Client: A tryptophan sits in a helix at this site on the target, a DUF7079 domain-containing protein from Chryseobacterium. The binder is a nanobody.

Target: MGEESLENRKQVWVALSELYLDTELQESDFTYMAKILFESSFTFDEIKRIDQYEVFPVLFSNLLSPAGEWAGFNEPILVKNIMKWIETRSKLDIFAVKCIYLFYGKINRSYWKRIEEIYNQIDGESHR

Starting nanobody: EVQLQASGGGFVQPGGSLRLSCAASGYTFSRYAMGWFRQAPGKEREFVSAIDSGDDGLTYYADSVKGRFTISRDNSKNTVYLQMNSLRAEDTATYYCAPGKDFYDVIEGEGIDYWGQGTQVTVSS

The two are predicted to dock like this:
Amino acid sequence: MGEESLENRKQVWVALSELYLDTELQESDFTYMAKILFESSFTFDEIKRIDQYEVFPVLFSNLLSPAGEWAGFNEPILVKNIMKWIETRSKLDIFAVKCIYLFYGKINRSYWKRIEEIYNQIDGESHR
Amino acid sequence: EVQLQASGGGFVQPGGSLRLSCAASGYTFSRYAMGWFRQAPGKEREFVSAIDSGDDGLTYYADSVKGRFTISRDNSKNTVYLQMNSLRAEDTATYYCAPGKDFYDVIEGEGIDYWGQGTQVTVSS
């Protein structure tokens, strides 16, 4: 049974949720995230799509709120909300996310660049 | 040299069931999302269902089939399935399977370079 793949996906969701905290991320946050993302066995391209279509739609409003979460999301509630989004989204919802994400991608470019650099460092070390 | 063989179609009465299969070769099946599409005479090809890569991939269904159809895959057999229950006359179409690298592109019908031969499903009294 493939419960391991779903569990890995949940760990990716939790790691990516750090991008949506109402606080500035530090180098230790990028290192932690990159390690979890690498250990998930998803490719980096797959991780970006998981963010865009699964995490972003659920959490991006927290970045817009002055009273948003800054210390960490409640993980069981986070997973439940992402699962509900995945189960209920329409094709029109998916298209809308694709369009709105273009704006978000410009805002978080530096965070993603740093995470990818560390991810690739880990990948290179594991093959050497 | 991607090859896709869809099968399992046939004639069925309304309310009946069919199970379609799509056997795939010529690529790393487990790394690709798979979609089912259908085309009725005189209509454009439309999305039916998708399943993401891996053993426990996410699924997505068009609203018109949600709750009636179930997509699944068996990576050991390089095969994707579509279980169709509670069939209706409007489900009559040629059904096609197709791989894509991006699950969300498959849902939108984008980035699909290879189509299988279709299998005919006819729902009629």

Consultant: Structures and binding effects here are all computed, not measured. Numbering runs sequentially along each chain. Each step mutates the template, the best nanobody so far.

Client: R31 in CDR1 forms a salt bridge with target E46. True or false: R31->Y strengthens binding.

Consultant: False; predicted binding gets much weaker. No reliable pose emerges, perhaps because tyrosine cannot replace the charge pairing.

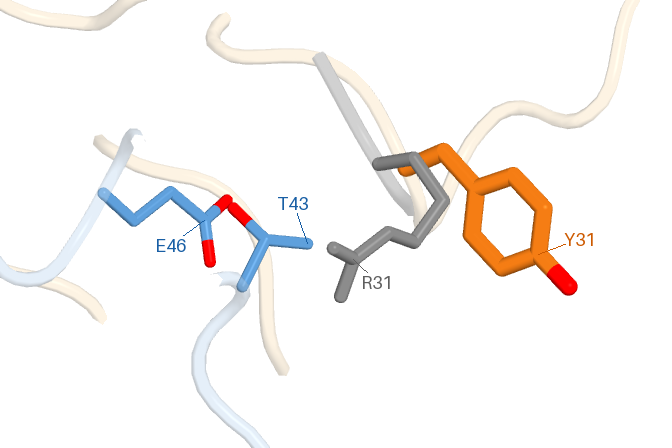
R31->Y near target T43 and E46, with the old side chain gray, the new one orange and target residues blue. Only one of the repeated predictions is pictured each time, with dashes for its possible hydrogen bonds; a bond that most other predictions lack is treated as absent in the text.

Client: D56 in CDR2 rests against target G2. What does D56->N do?

Consultant: It weakens predicted binding. Asparagine only grazes target G2, S5, R9 and F42, and binder L58 loses R9 and I86, suggesting the loop sits less snugly.

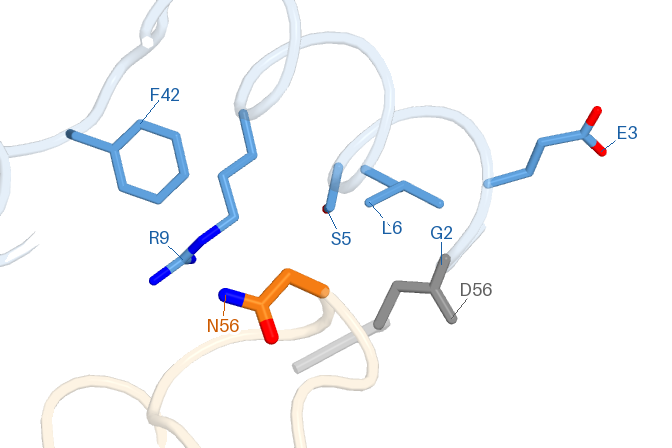
D56->N near target G2, S5, R9 and F42.

Client: Y104 in CDR3 lies against target Y53 and R89, hydrogen-bonding to E54 and R89. If the template acquires Y104->E, which way does binding move?

Consultant: Downward, the prediction says. Glutamate touches target Y53 and I94 and pairs with R89, but probably pays for bringing negative charge near E54.

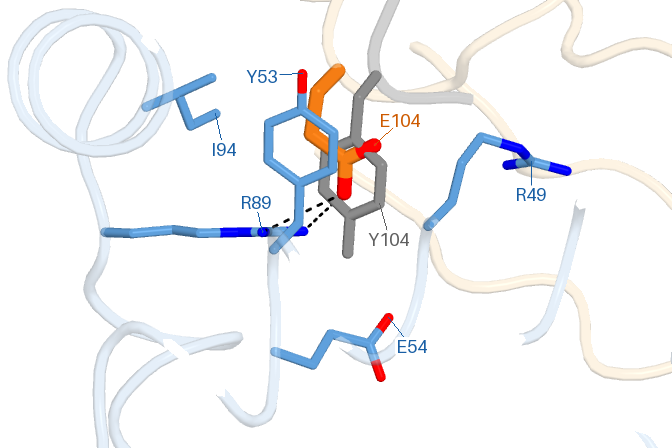
Y104->E among target Y53, E54, R89 and I94.

Client: Could Y104->R, replacing that same tyrosine, weaken the interaction?

Consultant: Yes, severely in the model, which finds no dependable pose. Positive charge might suit target E54, but R89 is close enough that it may repel it.

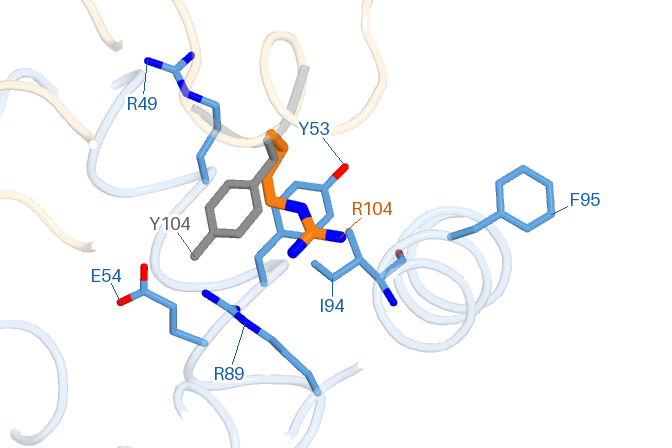
Y104->R laid onto the template's pose, near target Y53, E54 and R89.

Client: E108 in CDR3 forms a salt bridge with target K98. Briefly: E108->N and binding?

Consultant: It impairs predicted binding and leaves the pose uncertain. A neutral amide presumably cannot hold the lysine as the acid does.

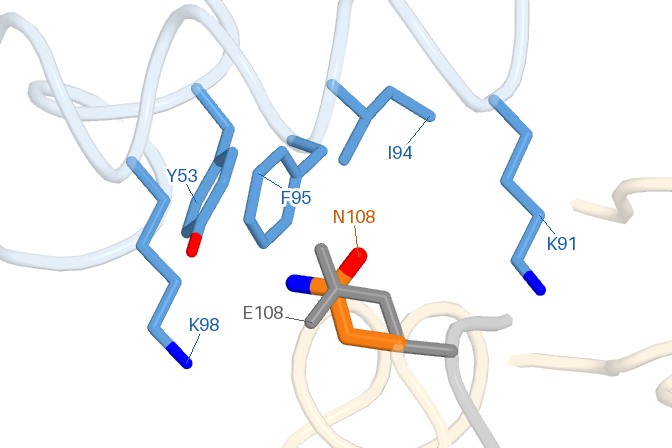
E108->N near target K91, I94 and K98.

Client: D105 in CDR3 has no steady target contact. How does D105->S affect the thermodynamic favourability of binding?

Consultant: It is expected to go down. Serine makes no steady contact either, so the contacts leave this unexplained.

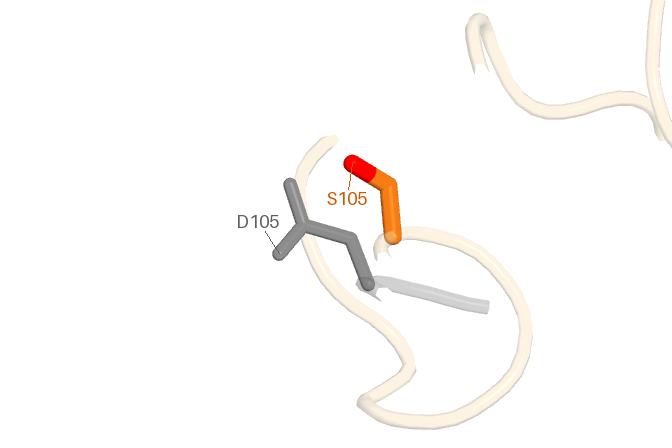
D105->S, with no target residue close enough to draw.

Client: Back to D56, against target G2. True or false: D56->G strengthens binding.

Consultant: True, predicted binding improves, and this becomes the template. Glycine only brushes target G2 and S5, but binder D55 now packs against G2 and hydrogen-bonds to the backbones of both. Since asparagine does not help, the benefit probably comes from glycine's small size or flexibility rather than from removing charge.

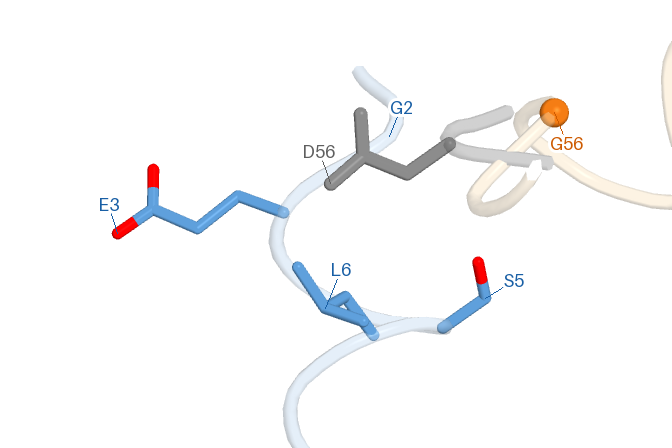
D56->G near target G2 and S5.

Client: Next door, G57 hydrogen-bonds through its backbone to target S5. What does G57->F do?

Consultant: It strengthens predicted binding, so the template now carries D56->G/G57->F. The ring nestles against target L6, R9, W13, M83 and I86, and binder Y104 gains contact with I94. Covering that largely hydrophobic patch apparently outweighs losing D55's new hydrogen bonds and the salt bridge from binder D52 to target R9.

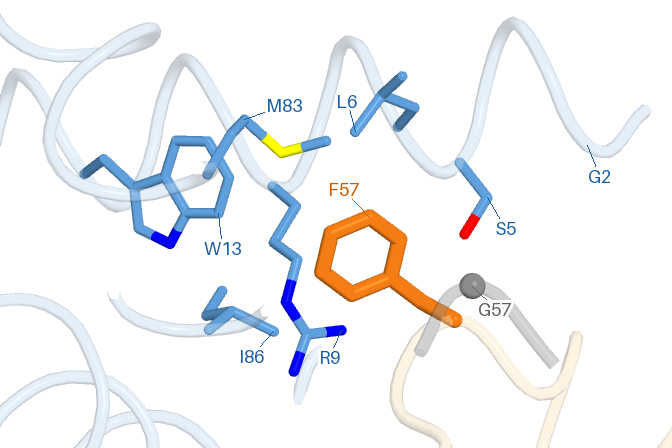
G57->F against target L6, R9, W13, M83 and I86.

Client: With F57 on that patch, where would F57->S move binding?

Consultant: Sharply downward, most likely. Serine hydrogen-bonds to target S5 and touches L6, and binder D52 regains R9, but none of that seems to replace the ring's reach to W13, M83 and I86.

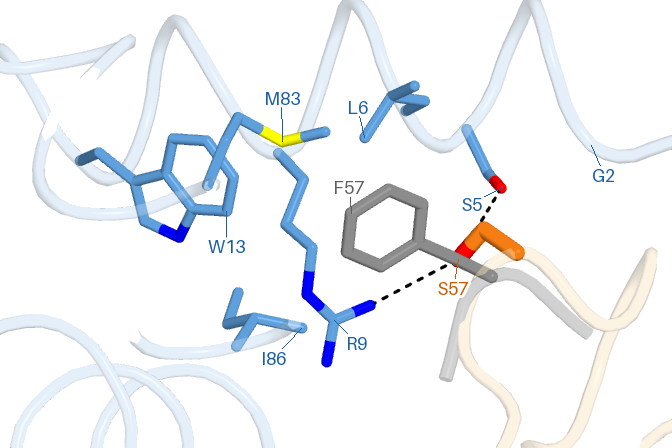
F57->S near target S5, L6, W13 and I86.

Client: Y104 now contacts target Y53, R89 and I94, hydrogen-bonding to R89. Could Y104->D weaken the interaction?

Consultant: Yes, greatly in the prediction, with no trustworthy pose. Aspartate probably offers too little packing surface while placing an acid near target E54.

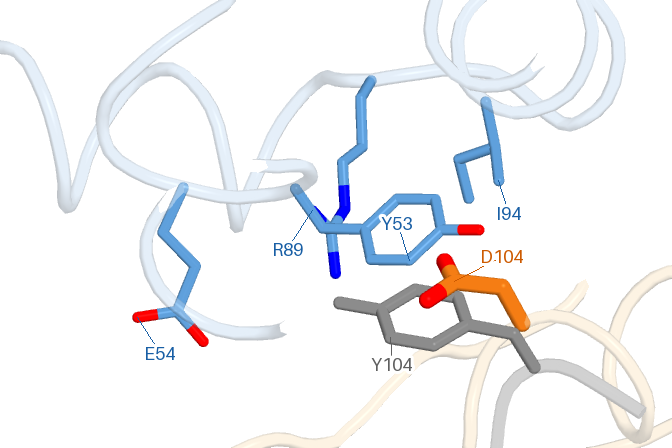
Y104->D near target Y53, E54, R89 and I94.

Client: Briefly: Y104->E, replacing those same contacts on this newer template?

Consultant: It badly impairs predicted binding. Glutamate forms salt bridges with target R49 and R89 but again approaches E54. Binder F57 also loses W13 and I86, so the cost may spread across the interface.

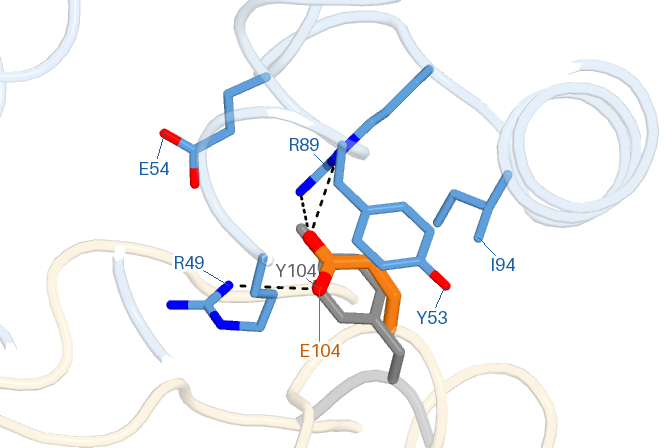
Y104->E among target R49, Y53, E54 and R89.

Client: F57 covers the patch around target W13. How does F57->I affect the favourability of binding?

Consultant: The computed favourability drops steeply. Isoleucine packs only against target S5 and L6. Being hydrophobic appears insufficient without the ring's length and flat face.

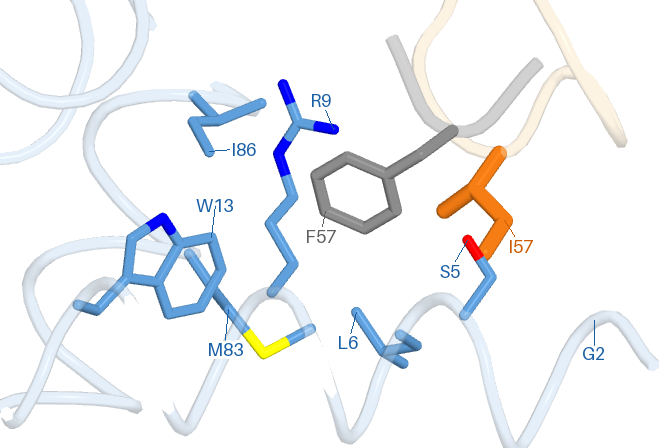
F57->I near target S5, L6, W13 and I86.

Client: L58 in CDR2 leans on target I86. True or false: L58->R strengthens binding.

Consultant: False; modelled binding gets much weaker, and no convincing pose appears. Arginine may be too long here, and it brings positive charge near target R9 and R89.

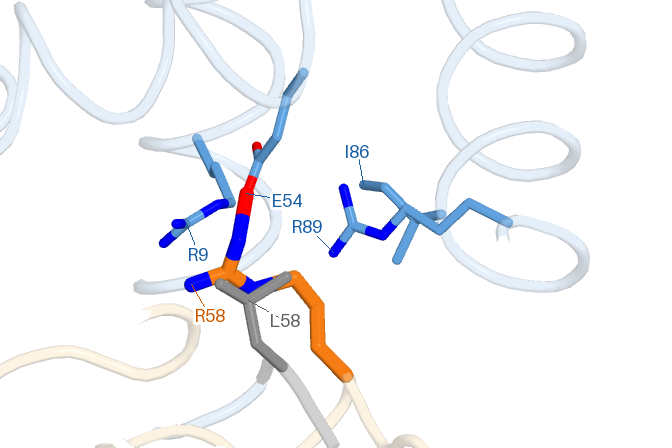
L58->R near target R9, I86 and R89.

Client: What does F57->T do, in place of the ring spanning target L6 to I86?

Consultant: It weakens predicted binding, though less drastically than serine or isoleucine. Threonine hydrogen-bonds to target S5 and touches L6, apparently too short for the rest of the patch. The contacts do not clearly explain the milder loss.

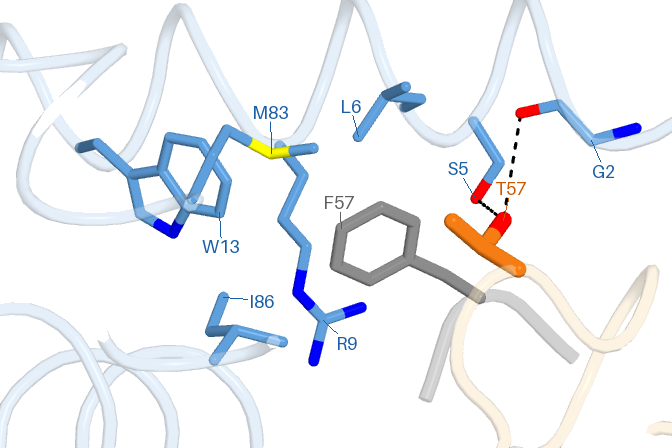
F57->T near target S5, L6, W13 and I86.

Client: E108 now only grazes target K91. If the template acquires E108->K, which way does binding move?

Consultant: Well downward, by prediction. Lysine hydrogen-bonds to target Y53 and touches F95, but sits near the like-charged K98. Repulsion may shift the nanobody, since its F57 also loses W13 and I86.

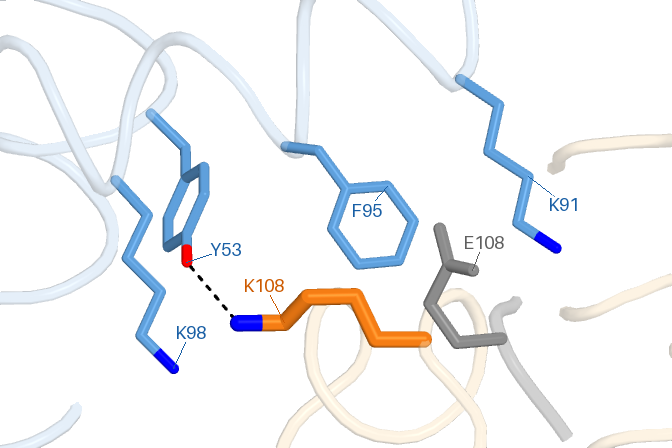
E108->K near target Y53, F95 and K98.

Client: Could L58->F, replacing the leucine against target I86, weaken the interaction?

Consultant: Yes, a large loss is predicted. The new ring contacts target R9, W13 and I86, exactly the residues that binder F57 gives up. The two rings seem to compete for one patch.

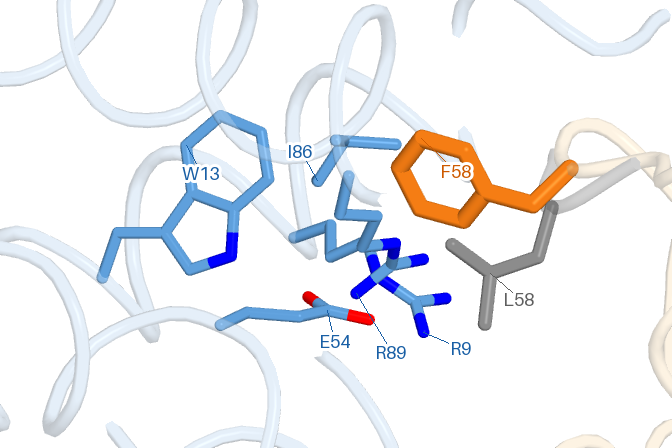
L58->F near target R9, W13 and I86.

Client: Briefly: F57->Q, in place of the ring on the W13 patch?

Consultant: It strongly impairs predicted binding. Glutamine packs only against target S5, its polar tip presumably a poor match for the patch. As with the other replacements for F57, binder D52 recovers its salt bridge to R9 without making up the loss.

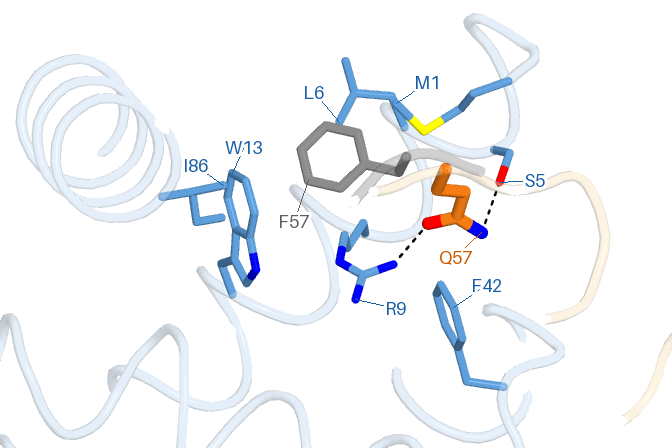
F57->Q near target S5, L6, R9 and W13.

Client: Which design comes out best overall?

Consultant: The one carrying D56->G/G57->F. It is predicted to bind far better than the starting nanobody, with moderate confidence in the modelled interface.

Final nanobody: EVQLQASGGGFVQPGGSLRLSCAASGYTFSRYAMGWFRQAPGKEREFVSAIDSGDGFLTYYADSVKGRFTISRDNSKNTVYLQMNSLRAEDTATYYCAPGKDFYDVIEGEGIDYWGQGTQVTVSS

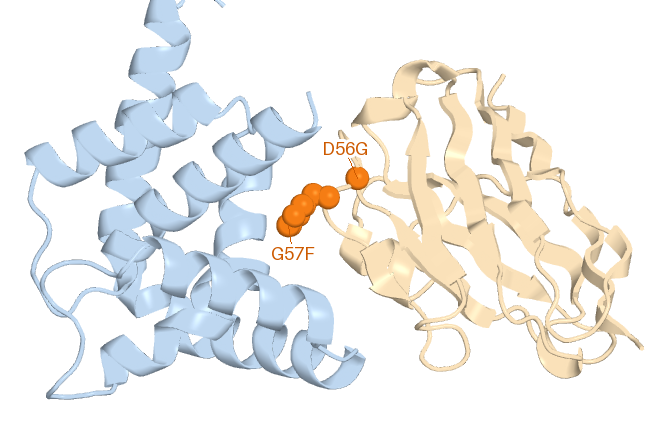
The final complex, with the target pale blue, the binder pale orange and side chains that differ from the start as orange spheres.

Client: So what does this target want from a binder?

Consultant: The predictions favor phenylalanine at binder position 57, covering target L6, R9, W13, M83 and I86, with glycine before it and a modest-sized leucine after it against I86. At 104 they favor tyrosine, which combines packing against target Y53, R89 and I94 with a hydrogen bond to R89.

Other binder contacts go untested by mutation: D55 hydrogen-bonds to target S5, framework Y60 and K66 reach the backbones of K91 and E87, and the backbone of I107 bonds to K91.

The predictions also favor keeping binder R31, D105 and E108, although none makes a firm contact in the final model. They argue against small, branched or polar replacements at 57, arginine or a second ring at 58, either charge at 104, and positive charge at 108 near target K98.